User: The surface this nanobody covers is a helical face of flagellar protein FlgN from Carboxydothermus, mixing charged and nonpolar side chains.

Target: MEEGIKELFRKEVRLLAELLVIIDEQIQNILEQKIDDFSKNLQKMAGIATEVAEVEKERYAATYGRDFSDEDAEVITALKEHARKVQEKNETLTLLLRQELSFNQFLQKNLLPEGNNSILDRQV

Starting binder: QVQLVESGGGLVQVGGSLRLSCVVSGSTFSYAEIGWYRQAPGKRREMVADIIPDDFTEYAGSVKGRFTISRDNAKKTSYLQMNNVKPEDTGVYYCRLVLRGDYWGQGTQVTVSS

Predicted structure:
């Protein structure tokens, strides 16, 4: 694998690692009810996700039609494993968010006057 | 604040072994890329070994088969096991952490003598 292409794989792996850290922080923020911290991280998460997409696009363009050797397998495997972990943790985050929304909807139905718009509907 | 502290350097005979340690504080270690670099007098700092989570490793050709990089996430520590050392392995060894930034330790001296 050419050095320039290997650097694209490494850059993508590094960005996915940053995303894993932020997802873990977001999971913890939900569990500890730290809504302000959760909100501060949303823009950072979106920024890193955008960078991953840009590097992924560059990597696909640079690797189109190429064959990879056994020596290249380590970085490709690292990329796949990081991507799998991001998917798993993002599924966990999504589940926790759905539980929080369901709880807030329960509170809204049972604690707020009939016919009022709830400020809680605009949070998270 | 992220801090990296290397230890385990010293004098070692040609053909001998030495284990370097890098303890990390102030950062989420588990997802970090950790590298070991070395600098001989009058030379540029060069990569020696690199490790990404899930134990994917890369080595400089000059140390492949002789050096082993590893990590212990519970202790927030990376190790560089140096076996069958050669005179050209003499230098200051630096630990590098890459996660949300690029951080370096102060270095530990390794001297290989005959």
């Amino acid at each position: 694998m050419e050095e320039g292409i290997k650097e694209l794989f490494r850059k993508e792996v590094r960005l996915l690692a940053e995303l894993l850290v932020i997802i873990d922080e977001q999971i913890q923020n939900i569990l500890e009810q730290k809504i302000d911290d959760f909100s501060k991280n949303l823009q950072k998460m979106a920024g890193i996700a955008t960078e991953v997409a840009e590097v992924e696009k560059e990597r696909y363009a640079a690797t189109y039609g190429r064959d990879f050797s056994d020596e290249d397998a380590e970085v490709i495997t690292a990329l796949k494993e990081h991507a799998r972990k991001v998917q798993e943790k993002n599924e966990t985050l999504t589940l926790l968010l759905r539980q929080e929304l369901s709880f807030n909807q329960f509170l809204q139905k049972n604690l707020l006057p009939e016919g009022n718009n709830s400020i809680l509907d605009r949070q998270v | 604040q992220v801090q990296l502290v290397e230890s385990g350097g010293g004098l070692v005979q040609v053909g001998g072994s030495l284990r370097l340690s890098c303890v990390v504080s102030g950062s989420t270690f588990s997802y970090a890329e950790i590298g070991w670099y070395r600098q001989a007098p009058g030379k540029r700092r060069e990569m020696v070994a690199d490790i990404i989570p899930d134990d994917f490793t890369e080595y400089a050709g000059s140390v492949k088969g002789r050096f082993t990089i590893s990590r212990d996430n519970a202790k927030k520590t990376s190790y560089l096991q140096m076996n069958n050392v050669k005179p050209e392995d003499t230098g200051v060894y630096y630990c590098r952490l890459v996660l949300r930034g690029d951080y370096w330790g102060q270095g530990t001296q390794v001297t290989v003598s005959s």

Numbering is sequential along each chain, with no antibody scheme. What kind of evidence is there?

Reply: Every structure and binding outcome here is computed, not measured. Each design is compared with the running best, initially the starting binder.

User: Verdict on Asp50Tyr with Thr57His, in the binder's CDR2?

Reply: Predicted to be detrimental. Asp50 grazes target Arg10, and Thr57 grazes target Glu74. The variant has no reliable pose, so its contacts are unknown. Losing a negative charge near Arg10 may hurt, but neither edit is isolated.

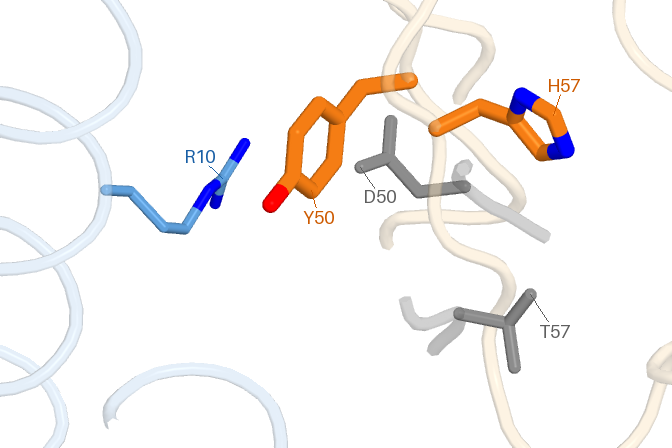
Asp50Tyr and Thr57His with target Arg10, showing old side chains in gray, new ones in orange and target residues in blue. The close-ups each come from a single predicted structure, whose polar contacts are dashed; the text counts only contacts that most of the models share.

User: I need to at least match the running best. Does Tyr31Gln with Arg100Asp clear that bar?

Reply: No, it is predicted to fall short, with no dependable pose. In CDR1, Tyr31 rests against target Leu20 and Val21 and hydrogen-bonds to Asp24 and Lys89. In CDR3, Arg100 forms a salt bridge with target Glu25. Glutamine lacks the ring and aspartate reverses the charge, so either could be responsible.

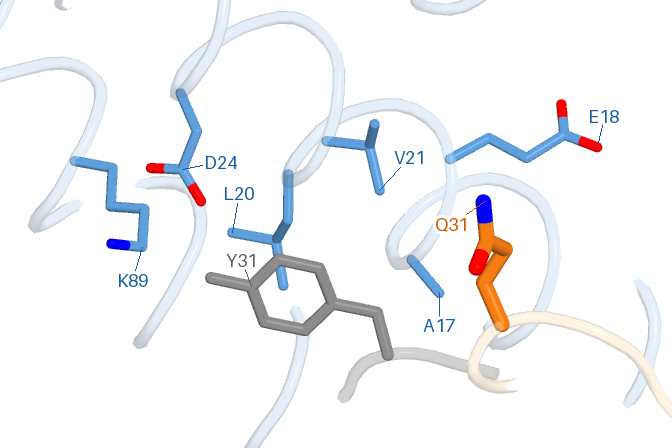
Tyr31Gln with target Leu20, Val21, Asp24 and Lys89.

User: What's Arg100His likely to do to binding?

Reply: Likely diminish it. Besides pairing with Glu25, Arg100 leans on target Val21 and sits near the like-charged Lys44. Histidine is shorter and mostly neutral, but without a trustworthy pose the cause is unclear.

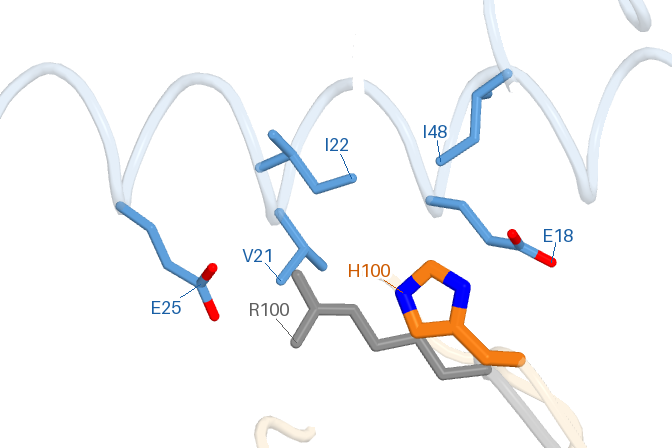
Arg100His overlaid on the earlier pose, with target Glu18, Val21 and Glu25.

User: Does binding survive Arg100Gly intact?

Reply: Yes, and it is predicted to improve, making this the running best. Gly100 gives up the salt bridge and only brushes target Glu18. Relief from Lys44 repulsion cannot be the whole story, since histidine should offer that too. Perhaps the loop benefits from glycine's small size or flexibility.

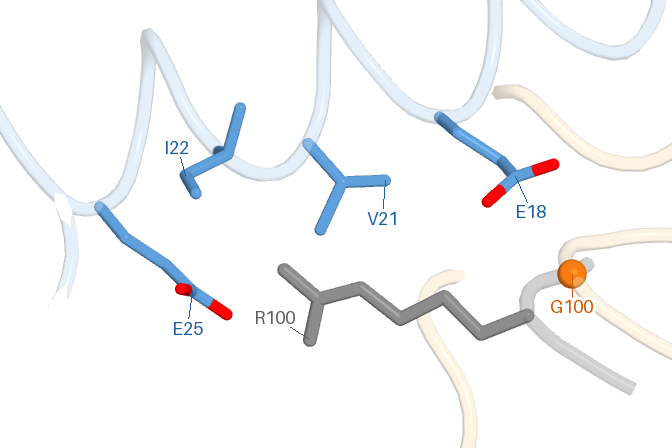
Arg100Gly with target Glu18, Val21 and Glu25.

User: If Tyr31Ser and Val98Glu were the only differences from the running best, would binding remain the same?

Reply: No, predicted binding drops sharply and the pose becomes uncertain. Tyr31 covers target Leu20, Val21 and Asp24, while CDR3's Val98 lies against target Arg14. Serine is probably too small to replace the ring, and any attraction between glutamate and Arg14 does not rescue the pair.

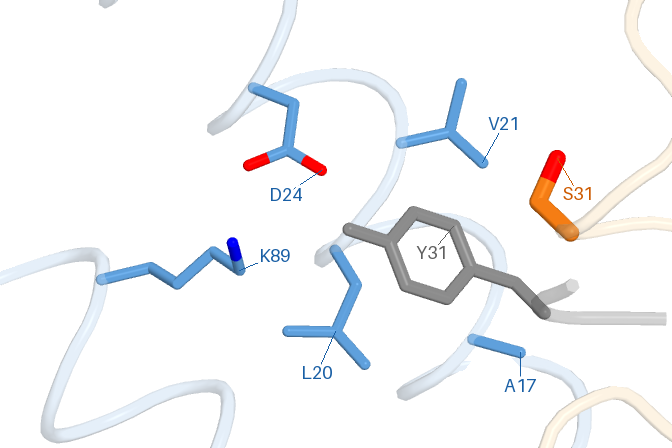
Tyr31Ser with target Leu20, Val21 and Asp24.

User: Describe the change in predicted affinity from Asp54Met with Arg96Gly.

Reply: Predicted affinity falls steeply, with no credible pose. Removing CDR3's Arg96 takes a like charge away from target Arg14, but methionine cannot keep CDR2's salt bridge from Asp54 to target Lys85. Their effects cannot be separated.

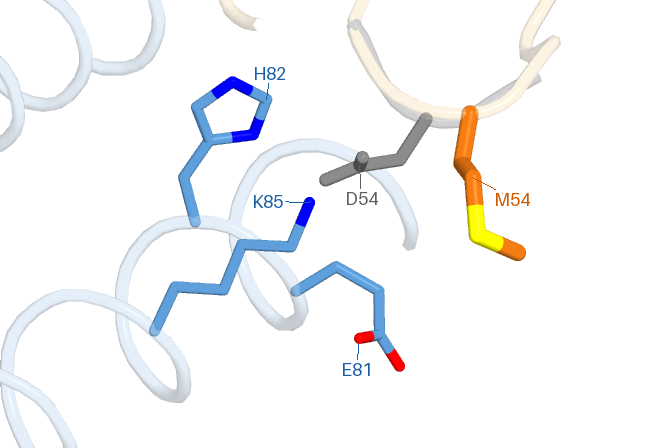
Asp54Met overlaid on the earlier pose, with target Glu81, His82 and Lys85.

User: Verdict on Asp54Leu with Gly100Leu?

Reply: Detrimental in the model, which cannot place the binder reliably. Leucine again removes the charge that pairs with Lys85, and the second leucine adds bulk near target Glu18. Either may cost something.

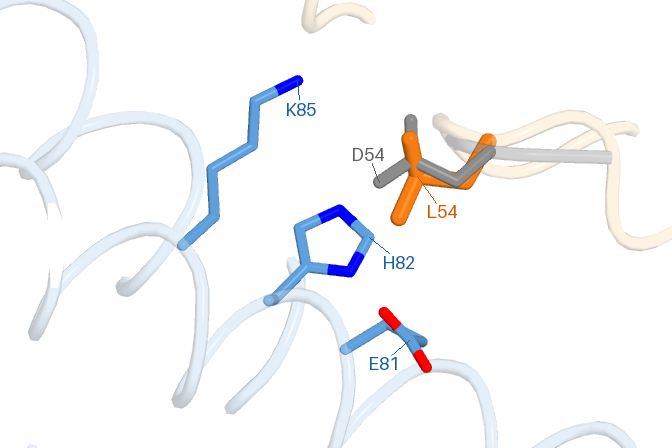
Asp54Leu with target Glu81, His82 and Lys85.

User: Does Ile52Val, in CDR2, at least match the running best?

Reply: No, it is predicted to fall far short. Ile52 sits against target Ala78, and the valine variant has no settled pose. The contacts do little to explain so large a loss from one methyl group.

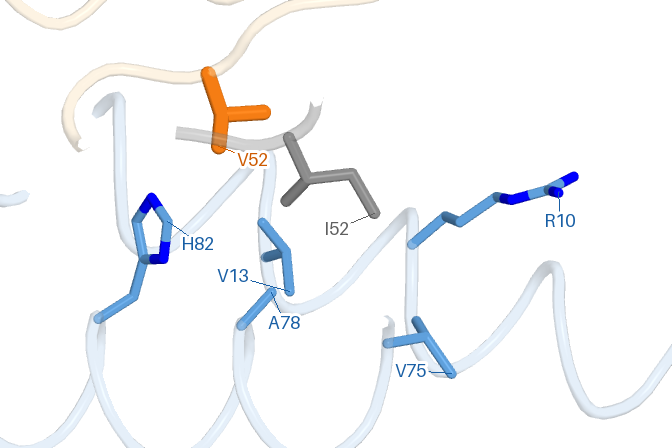
Ile52Val with target Arg10, Val13 and Ala78.

User: What are Pro53Thr and Thr57Ile, both in CDR2, likely to do to binding?

Reply: Likely enhance it greatly, and both carry forward. Pro53 contacts target His82, whereas Thr53 also reaches Ala78. Position 57 skims target Glu74 either way. Binder Asp55 and Phe56 gain contacts with Thr77 and Lys6, respectively, although Glu33 and Asp50 lose salt bridges to Arg10 and Tyr31 loses packing against Asp24. Replacing rigid proline may let the loop settle better, but neither edit is tested alone.

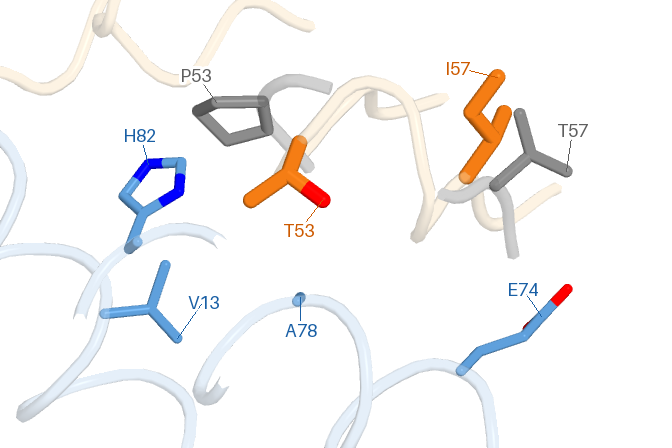
Pro53Thr and Thr57Ile with target Glu74, Ala78 and His82.

User: Does binding survive Gly100Asn intact?

Reply: No, it is predicted to weaken. Asn100 makes closer contact with target Glu18, including a backbone hydrogen bond, but binder Asp55 loses touch with Thr77. A local gain may come at the expense of fit elsewhere.

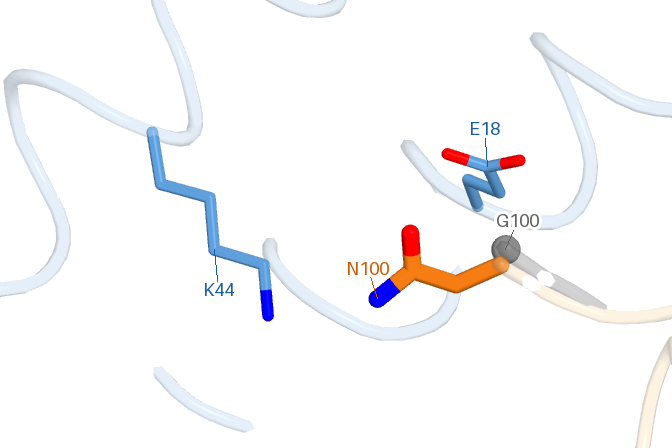
Gly100Asn with target Glu18 and Lys44.

User: With only Thr53Leu and Gly100Thr changed, would binding remain the same?

Reply: No, the model shows a large decrease and a shifted pose. Leu53 keeps target His82 but trades Ala78 for Val13 and Ala17, while Thr100 grazes Lys44 instead of Glu18. Binder Ile52 and Phe56 gain Val13, but contacts with Val21, Thr77 and Lys6 are lost. The added bulk may displace the binder.

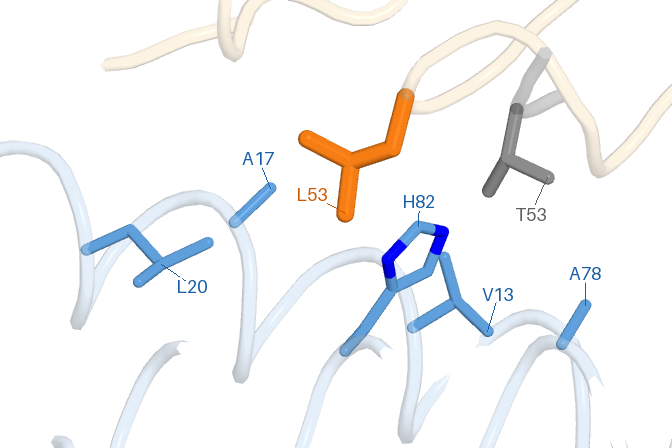
Thr53Leu with target Val13, Ala17, Ala78 and His82.

User: How does predicted affinity change with Glu58Asp, in CDR2?

Reply: It falls sharply. Glu58 forms salt bridges with target Lys6 and Arg10, while the shorter Asp58 keeps only Arg10. Neighboring binder residues also lose contacts with Glu74, Thr77 and Ala78, suggesting that reach matters as well as charge.

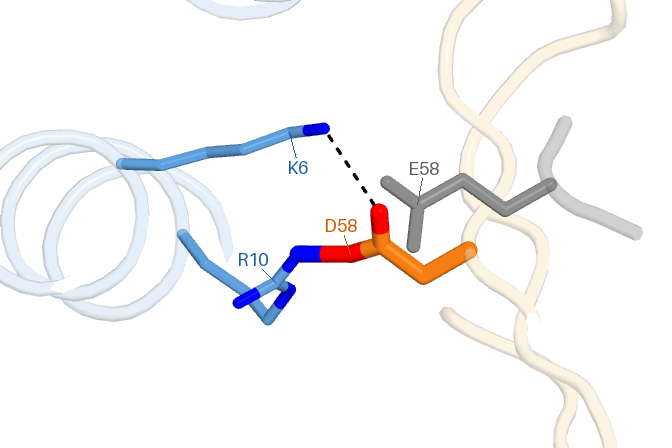
Glu58Asp with target Lys6 and Arg10.

User: Verdict on Thr28Asp with Glu33Asp, in CDR1?

Reply: Strongly detrimental in the prediction, with no reliable pose. Thr28 rests on target Val21, a poor partner for a charge. Glu33 pairs with target Arg14, which aspartate may struggle to reach. Either could explain it.

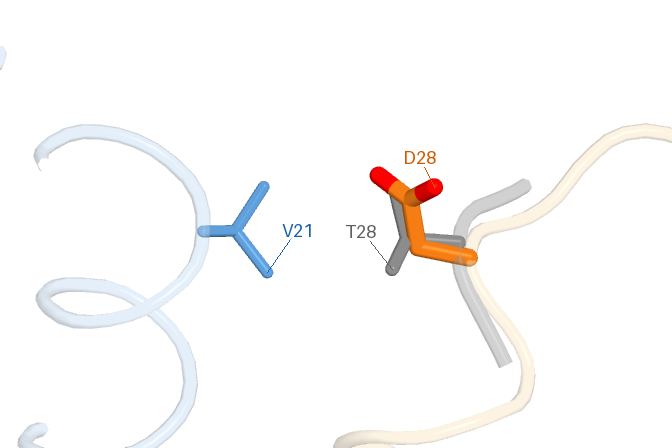
Thr28Asp with target Val21.

User: Does Ile52Val with Phe56Val at least match the running best?

Reply: Yes, it is predicted to surpass it, and both edits carry forward. Ile52 skims target Val13, whereas Val52 lies against Arg10. Phe56 contacts target Lys6, Glu74, Val75 and Ala78, while Val56 meets Glu74, Thr77 and Ala78. Binder Glu33 and Asp50 regain their Arg10 salt bridges and Thr53 hydrogen-bonds to Glu81, though Asp55 loses Thr77 and Glu58 loses Lys6. Since Ile52Val fares badly alone in an earlier background, its effect appears to depend on its neighbors.

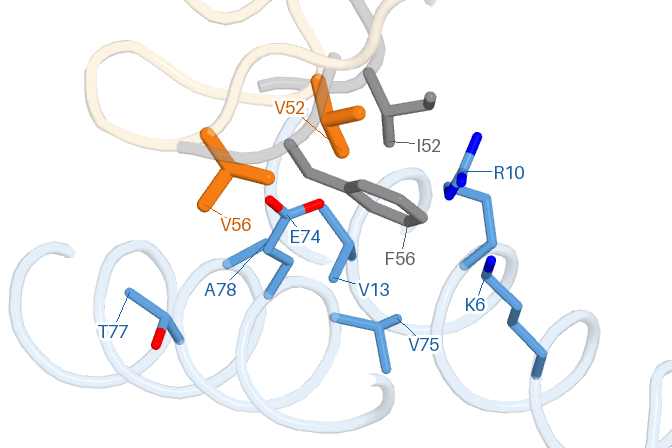
Ile52Val and Phe56Val with target Arg10, Glu74, Thr77 and Ala78.

User: What are Glu33Asp and Gly100Asn likely to do to binding?

Reply: Likely diminish it greatly, leaving no dependable pose. Glu33 now bridges target Arg10 and Arg14, which a shorter acid may not manage. Replacing Gly100, near target Glu18, with asparagine is already unfavorable in an earlier background, so both may contribute.

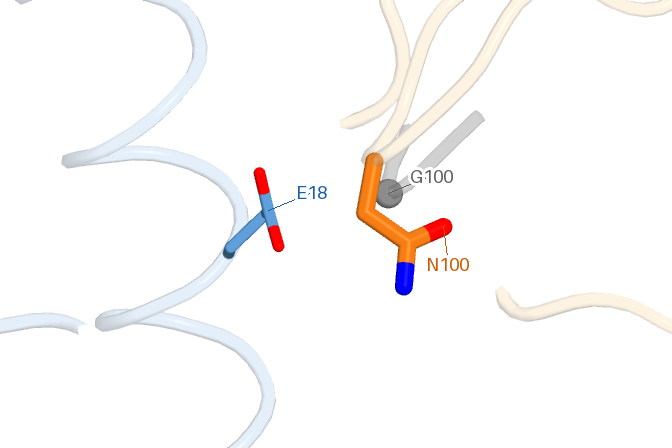
Gly100Asn overlaid on the earlier pose, with target Glu18.

User: Does binding survive Val52Leu intact?

Reply: No, predicted binding weakens severely and the pose is uncertain. Val52 nestles against target Arg10. Leucine is longer and branches farther out, so it may fit this spot poorly.

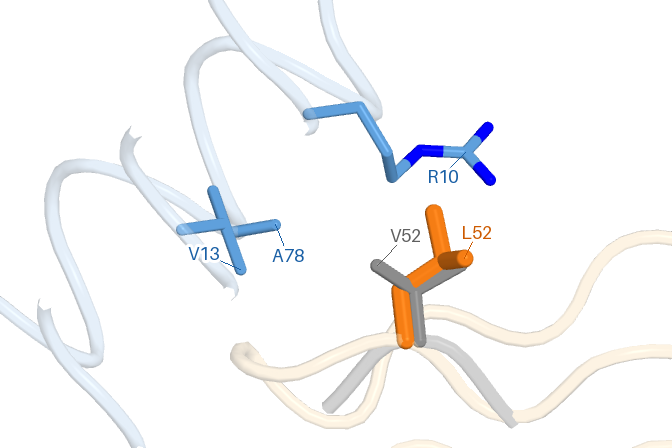
Val52Leu overlaid on the earlier pose, with target Arg10, Val13 and Ala78.

User: Which design is best overall?

Reply: The one carrying Ile52Val, Pro53Thr, Phe56Val, Thr57Ile and Arg100Gly. It is predicted to bind far better than the start, with a confidently modelled interface.

Final binder: QVQLVESGGGLVQVGGSLRLSCVVSGSTFSYAEIGWYRQAPGKRREMVADIVTDDVIEYAGSVKGRFTISRDNAKKTSYLQMNNVKPEDTGVYYCRLVLGGDYWGQGTQVTVSS

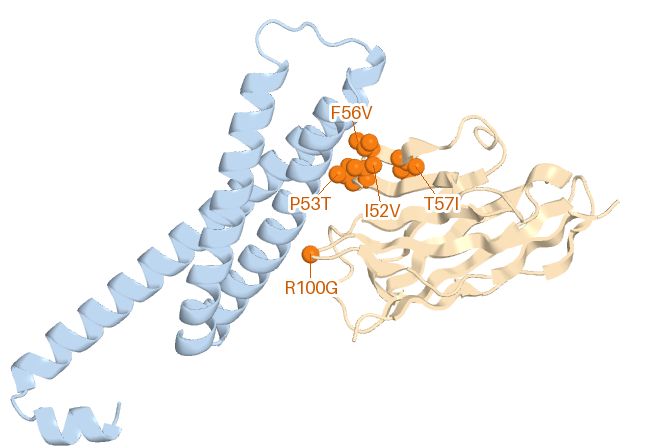
The final complex, with the target pale blue, the binder pale orange and changed side chains as orange spheres.

User: What does this target want from a binder?

Reply: The predictions favor acids facing its basic residues: binder Glu33, Asp50 and Glu58 around target Arg10, Glu33 also at Arg14, and Asp54 at Lys85. They favor covering the target's Ala17, Leu20 and Val21 patch with binder Tyr31, helped by Thr28 and Leu99, with the tyrosine hydrogen-bonding to Asp24 and Lys89. In CDR2 they favor compact, branched residues in combination: Val52 against target Arg10, and Thr53 and Val56 along the stretch from Glu74 to His82. At binder position 100, they favor glycine.

They disfavor shortening Glu58, leucine at 52 and every side chain tried at 100. Replacing Tyr31, Glu33, Asp50 or Asp54, or putting leucine at 53, also looks risky, though that evidence comes only from paired edits.